The target is a death-on-curing family toxin of a type II toxin-antitoxin system from Coriobacteriia, possibly just one domain of it: MIRPIEPLDKETILEIHRRKIAHFGGLDGVRDEGLLEAALAQPWQGFGGTELYPSIEEKAARLGYEVISQHPFADGNKRTGAAVIGVLLRAHGYRFKPRTEEFYDMVYGIADGSKSYDDLVSFVRANALR

The starting binder is a nanobody, numbered sequentially like the target: QVQLQESGGGLVQPGGSLRLSCAASGRTSSILAMSWFRQAPGKEREFVAVAIGSGGSTFYADSVQGRFTVSRDDAKNTVYLQMNSLKPEDTAVYYCAIVGDKGPLGLETYWGQGTQVTVSS

Co-folded model of the target and the binder:
């Protein structure tokens, strides 16, 4: 790919979150703006001119992981984090159709600390098809 | 649960323009993204463009960047694809697709039936 992968903007993730709350319930709103901004920035971090997360699979996993684990929203962090993974991958031409039970286990595992970022990126790579 | 109706396809000369539309009806409150894909004869279906949420965030395949514009009328649950500077390589069946919820954590894609775009002299 010639073009750099563009960040997901804050207004878009807020809209995804609002739609998840409207559909599945829970408390609307951002619990911690700083954590939300940090989660959105993390996938585009770099060192010495090199990105830490150069592929879309790594960026989607990093963003999803930070949202699920850091809880920037009042409610719906798991739902929002799961959705941004799938939406980002699809926005870059991937099909992301993991088995429902396996994705459920991954998301809850991130939330309770039993699954790592490395677990998530491996899961994304195994389930994201072009 | 969600029905999609594409329109706007047709025959156009190289350098021309077309505007595709896709209206979603049914259970539309769970829609997270509306997108376009295309499939040329003998090739796999490929991503073209997507409008996320109410259409503020958009992404494009490299092959169409700068020539195609996706937009969304959220009130009508309708996505548009403005295709300018068309080339013979853009000849394909264009499919509307929407991404909505499949339970709290999952996503589902619903596909339209497609509309033919032919770029030919």
């Amino acid at each position: 790919m010639i073009r750099p992968i563009e960040p997901l903007d804050k207004e878009t993730i807020l809209e995804i979150h609002r739609r998840k709350i409207a559909h599945f319930g829970g408390l609307d709103g951002v619990r911690d703006e700083g954590l939300l901004e940090a989660a959105l920035a993390q996938p585009w971090q770099g060192f010495g001119g090199t990105e830490l997360y150069p592929s879309i699979e790594e960026k989607a996993a990093r963003l999803g992981y930070e949202v699920i684990s850091q809880h920037p929203f009042a409610d719906g962090n798991k739902r929002t984090g799961a959705a941004v993974i799938g939406v980002l991958l699809r926005a870059h031409g991937y099909r992301f159709k993991p088995r429902t039970e396996e994705f459920y286990d991954m998301v809850y595992g991130i939330a309770d600390g039993s699954k790592s970022y490395d677990d998530l990126v491996s899961f994304v790579r195994a389930n994201a098809l072009r | 649960q969600v029905q999609l109706q594409e329109s706007g396809g047709g025959l156009v000369q190289p350098g021309g323009s077309l505007r595709l539309s896709c209206a979603a009806s049914g259970r539309t409150s769970s829609i997270l993204a509306m997108s376009w894909f295309r499939q040329a004869p003998g090739k796999e279906r490929e991503f073209v463009a997507v409008a996320i949420g109410s259409g503020g965030s958009t992404f494009y395949a490299d092959s169409v960047q700068g020539r195609f514009t996706v937009s969304r009328d959220d009130a009508k649950n309708t996505v548009y694809l403005q295709m300018n500077s068309l080339k013979p390589e853009d000849t394909a069946v264009y499919y509307c697709a929407i991404v909505g919820d499949k339970g709290p954590l999952g996503l589902e894609t619903y596909w339209g039936q497609g509309t033919q775009v032919t770029v030919s002299s």

All structures and binding effects here are computed rather than measured, and could be mistaken.

The first candidate combines I52L and S54P in the binder's CDR2 with L105F in CDR3. I52 rests on the target's T12 and V87, S54 hydrogen-bonds to its E15, and L105 lies among its K78, R79, A82, Y104, V107 and Y108. What are these mutations likely to do to binding? Likely diminish it, so the starting design remains the current lead. L52 makes a backbone hydrogen bond to T12, and F105 adds the target's F103. Proline cannot donate hydrogen bonds and only leans on E15, a plausible cost, though no mutation is isolated.

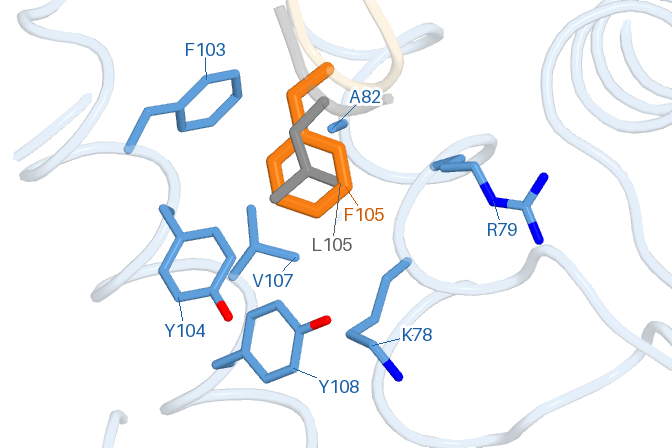
L105F beside the target's K78, R79, A82, F103, Y104, V107 and Y108, with the old side chain gray, the new one orange and target residues blue. Only one of the repeated predictions is pictured each time, with dashes for its possible hydrogen bonds; a bond that most other predictions lack is treated as absent in the text.

L107F changes a CDR3 leucine that touches the target's G86 and R90. What is its predicted effect on binding? Positive, and it is carried forward. The ring keeps G86 and reaches the target's F96 and F103, suggesting that a larger aromatic side chain fills this hydrophobic patch better.

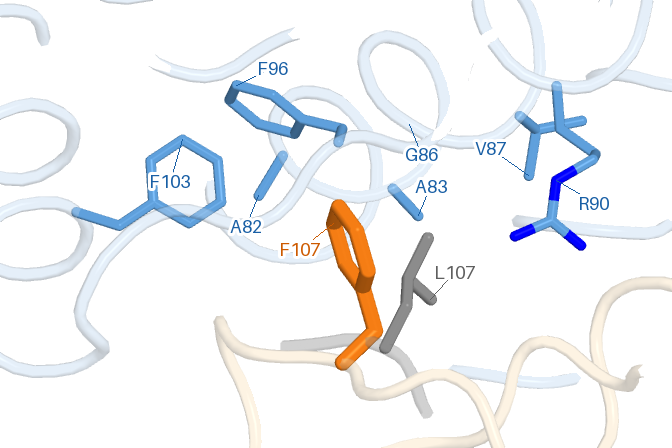
L107F with the target residues around it, including G86, R90, F96 and F103.

In CDR1, L32 sits against the target's V87. Does L32I compromise binding relative to the current lead? Yes, the prediction is weaker, and the mutation is dropped. Isoleucine only grazes the target's I16, K20 and V87. Branching nearer the backbone may fit poorly in these surroundings.

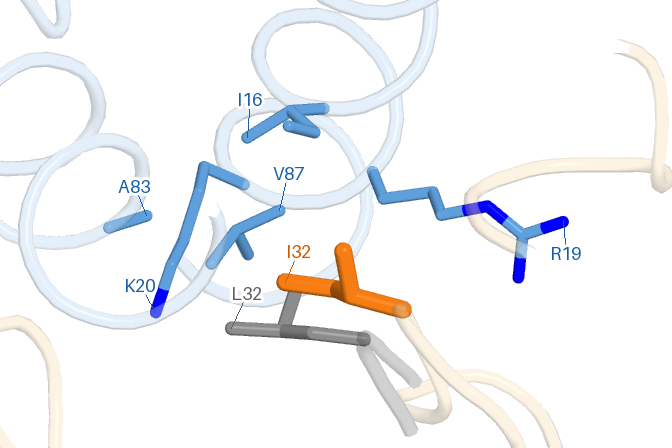
L32I near the target's I16, R19, K20, A83 and V87.

V99, in CDR3, presses against the target's R90. After V99T, does predicted binding go down? Yes, it does, and valine stays. Threonine has a similar shape but swaps a methyl for a hydroxyl, and it hardly reaches R90. Lost nonpolar contact may be the cost in this setting.

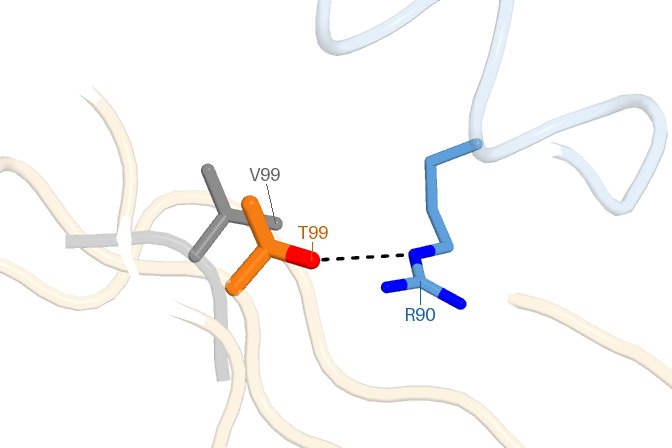
V99T beside the target's R90.

The next candidate joins I31R and L32F in CDR1 with G106D in CDR3. I31's backbone hydrogen-bonds to the target's R19, L32 touches its V87, and G106 skims its K20 and Y104. Plainly put, does the set help or harm? It harms predicted binding greatly and is discarded. F32 meets the target's I16, R19 and K20, and D106 hydrogen-bonds to its T100, but R31 loses the bond to R19. Placing arginine near arginine, adding bulk or giving up glycine's flexibility could each contribute.

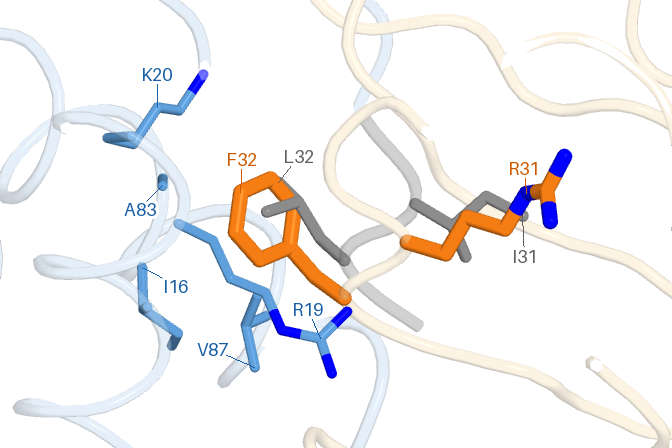
L32F and I31R near the target's I16, R19, K20, A83 and V87.

T109, in CDR3, hydrogen-bonds to the target's R90. What is T109D likely to do to binding? Likely enhance it, and this candidate becomes the current lead. Aspartate turns the hydrogen bond into a salt bridge. With the target's R95 and K97 also nearby, negative charge seems well suited here.

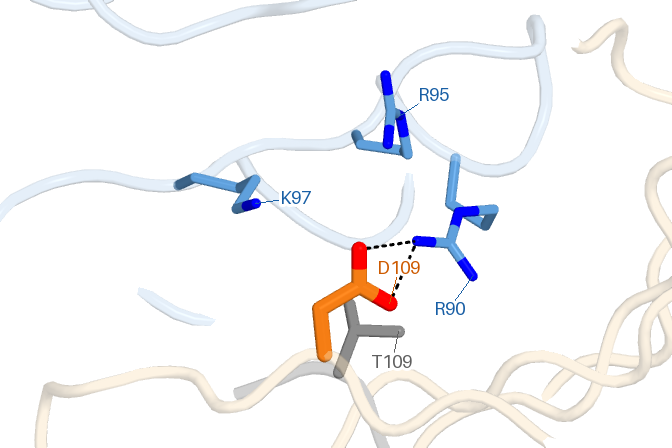
T109D with the target's R90, R95 and K97.

L105F now comes alone. The binder's leucine touches the target's K78, R79, V107 and Y108, and makes a backbone hydrogen bond to its Y104. What is the predicted effect? Neutral, so leucine stays. Phenylalanine covers much the same surface plus A82, without that bond. This tolerance hints that the first candidate suffered from its CDR2 mutations.

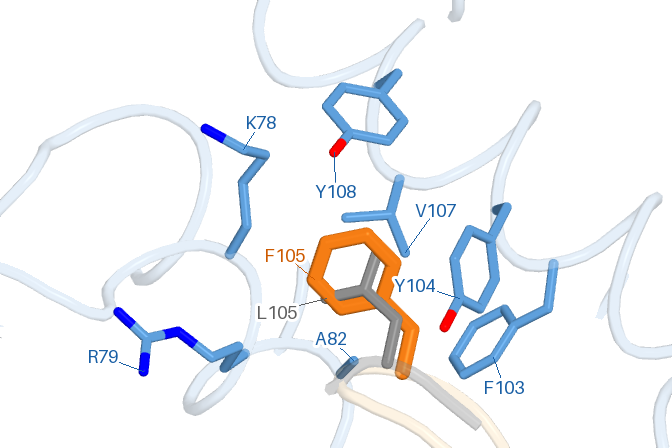
L105F among the target's K78, R79, A82, F103, Y104, V107 and Y108.

The binder's G103, in CDR3, brushes the target's K20, F24 and Y104. Does G103K compromise binding? No, it is predicted to match the current lead, which stands. K103 hydrogen-bonds to K20 through its backbone, so the added side chain appears to contribute little.

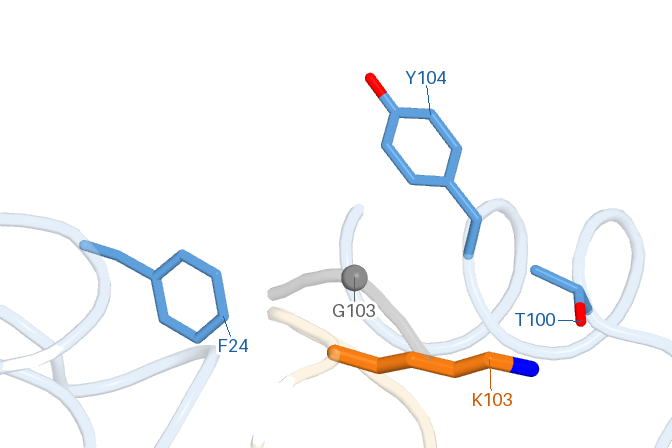
G103K near the target's F24, T100 and Y104.

D101, also in CDR3, forms a salt bridge with the target's K20, hydrogen-bonds to its H23 and touches its F24. Does predicted binding fall after D101N? No, it stays level, and aspartate is kept. Asparagine hydrogen-bonds to K20 and retains F24, while the binder's S29 picks up H23. A polar partner for K20 seems sufficient, even uncharged.

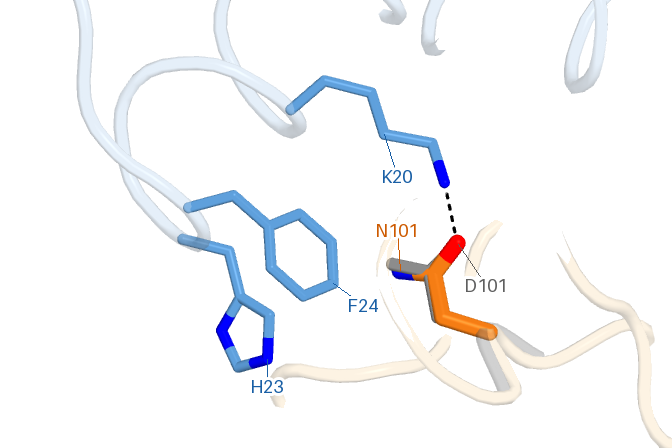
D101N beside the target's K20, H23 and F24.

L32I and V99T return together with V50I in CDR2. L32 contacts the target's V87, while V50 and V99 both rest on its R90. Does this combination help or harm? It helps predicted binding, and all three enter the current lead. I32 now settles on the target's I16 and R19, and I50 and T99 both lie against R90. Two of these mutations lost ground singly, so context evidently matters. V50I, the previously added D109 or the combination itself may account for the difference.

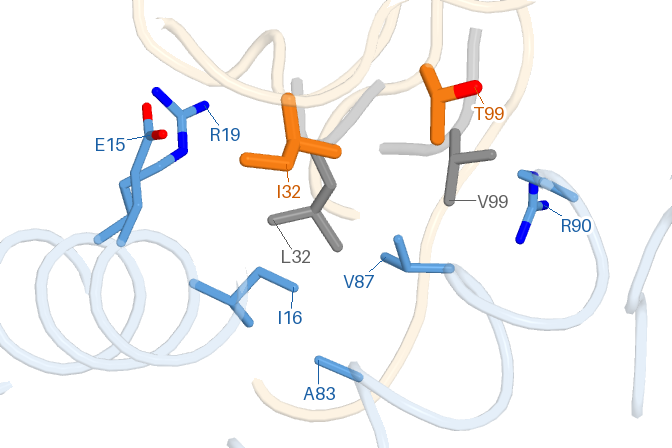
L32I and V99T with the target's E15, I16, R19, A83, V87 and R90.

The binder's D109 holds its salt bridge to the target's R90. What is D109H likely to do to binding? Likely diminish it sharply, so aspartate remains. Histidine touches the target's R95 and K97 and hydrogen-bonds to the backbone of its F96, but the salt bridge is gone. Together with T109D, this points to the negative charge as what counts.

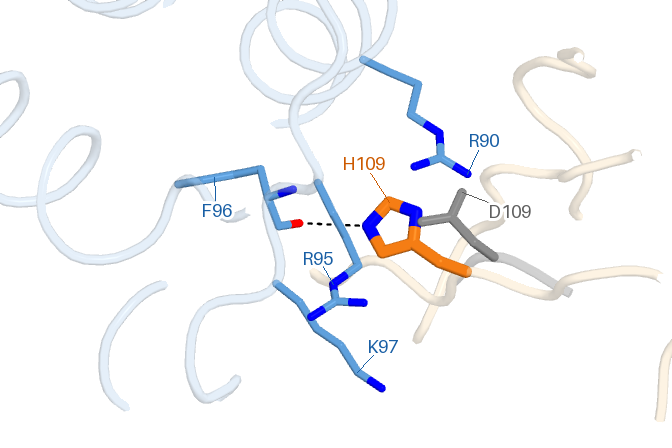
D109H with the target's R90, R95, F96 and K97.

Another candidate pairs I50W and F59L in CDR2 with L105I. I50 touches the target's R90, F59 spans its E6, L8, A91 and H92, and L105 meets its R79, A82, F103, Y104 and V107. What is the predicted effect, in brief? Strongly negative, and none is kept. W50 moves to A91, L59 retains only E6, and I105 keeps the leucine's partners and adds Y108. The contacts cast suspicion on the CDR2 mutations without separating them.

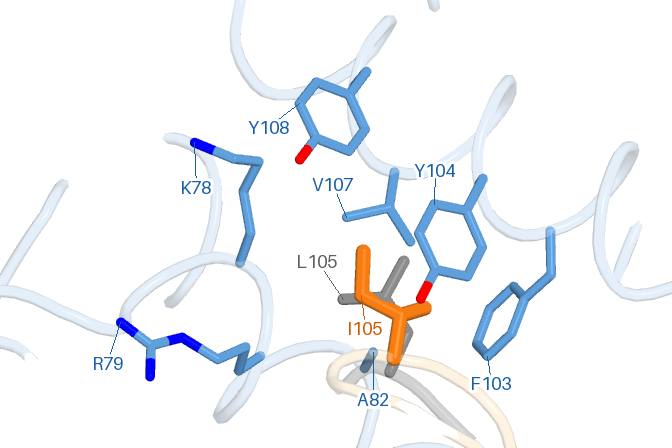
L105I among the target's K78, R79, A82, F103, Y104, V107 and Y108.

S30D in CDR1 comes with D101E and G103E. S30 grazes the target's R19 and H23, D101 engages its K20, H23 and F24, and G103's backbone now bonds to its K20. Do they compromise binding? No, the prediction matches the current lead, which is unchanged. D30 hydrogen-bonds to H23, E101 preserves the salt bridge but loses its own bond to H23, and E103 keeps the backbone bond. The contacts seem merely redistributed.

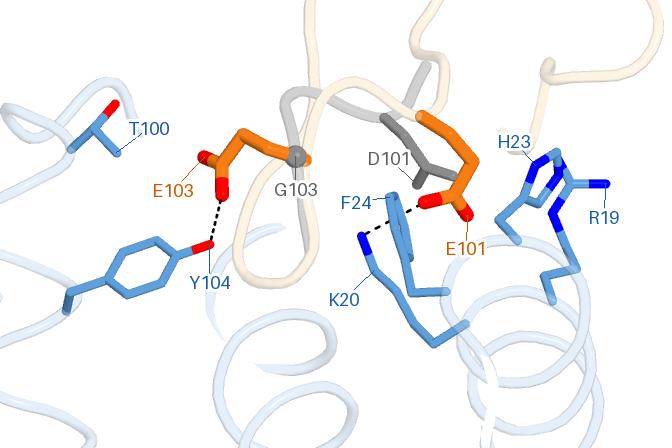
D101E and G103E near the target's R19, K20, H23, F24, T100 and Y104.

G103E follows on its own, replacing the glycine whose backbone bonds to the target's K20. Does predicted binding go down? No, it holds steady, and glycine stays. The backbone bond survives. Since lysine is also tolerated here, side-chain charge appears unimportant.

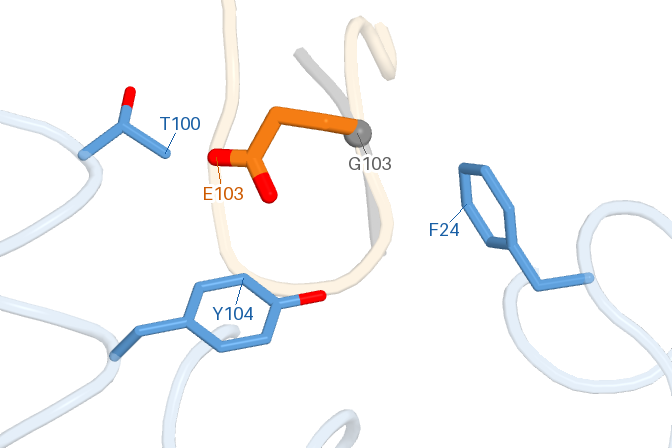
G103E near the target's F24, T100 and Y104.

L105F is tried on the current lead, where the leucine contacts the target's R79, A82, F103, Y104 and V107. Does it help or harm predicted binding? Neither, really, so leucine is retained. The ring adds the target's K78 and Y108, but leucine may already supply the hydrophobic contact this site rewards.

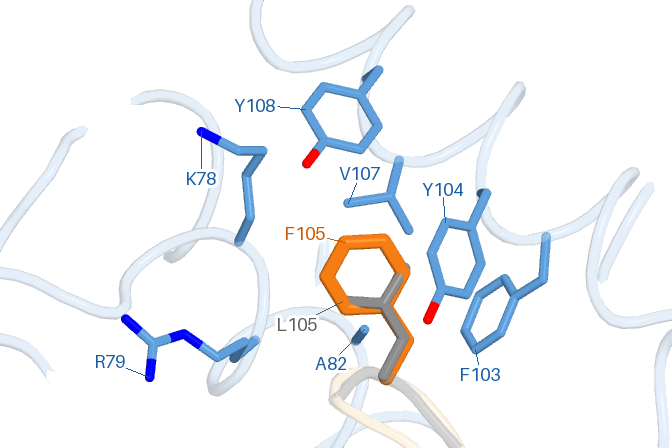
L105F among the target's K78, R79, A82, F103, Y104, V107 and Y108.

I50T, I52E and G55V all fall in CDR2. I50 rests on the target's R90, I52 on its V87 and A91, and G55 skims its E15. What are they likely to do to binding? Likely diminish it severely, and they are set aside. E52 keeps V87 and gains a salt bridge to R90, but T50 and V55 scarcely contact the target. Putting polar groups on a largely nonpolar patch may cost more than the bridge returns, and losing glycine could also strain the loop.

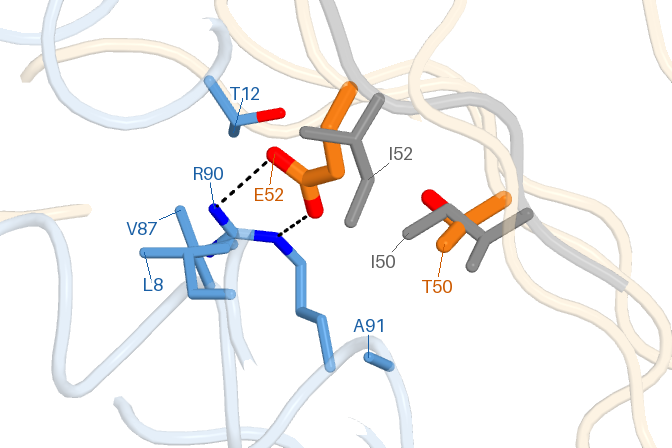
I52E and I50T with the target's L8, T12, V87, R90 and A91.

The best design overall carries L32I, V50I, V99T, L107F and T109D. It is predicted to bind far better than the start, with a confidently modelled interface: QVQLQESGGGLVQPGGSLRLSCAASGRTSSIIAMSWFRQAPGKEREFVAIAIGSGGSTFYADSVQGRFTVSRDDAKNTVYLQMNSLKPEDTAVYYCAITGDKGPLGFEDYWGQGTQVTVSS

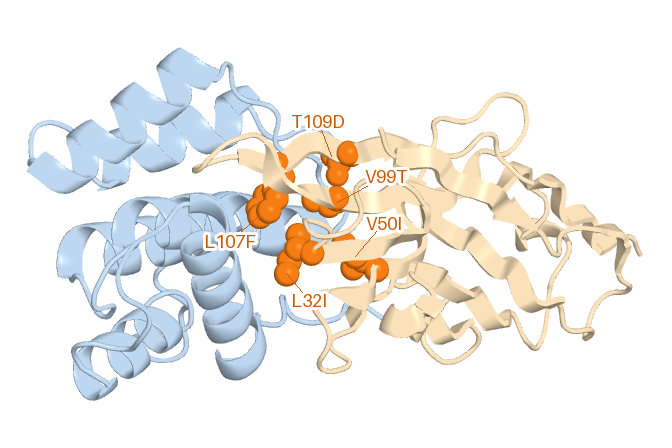
The final complex, with the target pale blue, the binder pale orange and side chains that differ from the start as orange spheres.

The predictions favor a binder that surrounds the target's R90, with aspartate at 109 for a salt bridge and I50 and T99 lying against the arginine. They favor phenylalanine at 107, which ends up against the target's K20, A83 and V87, and either leucine or phenylalanine at 105. The best design also keeps nonpolar I32 on the target's I16 and R19, I52 on its V87 and A91, and F59 across its E6, L8, A91 and H92.

Polar contacts complete the modelled interface. The binder's S54 bonds to the target's E15, the backbone of 31 to its R19, and a polar side chain at 101 and the backbones of 103 and 104 to its K20. Extra charge at 103 brings no predicted gain.

The clearest thing to avoid is losing the acid at 109. Combinations that make 50 and 52 polar, enlarge 50 while shrinking 59, put proline at 54, or bring arginine to 31 and phenylalanine to 32 also fare poorly in the predictions, though individual blame is uncertain. I32 and T99 are favored only in combination, so mutations there are best judged alongside the rest of the design.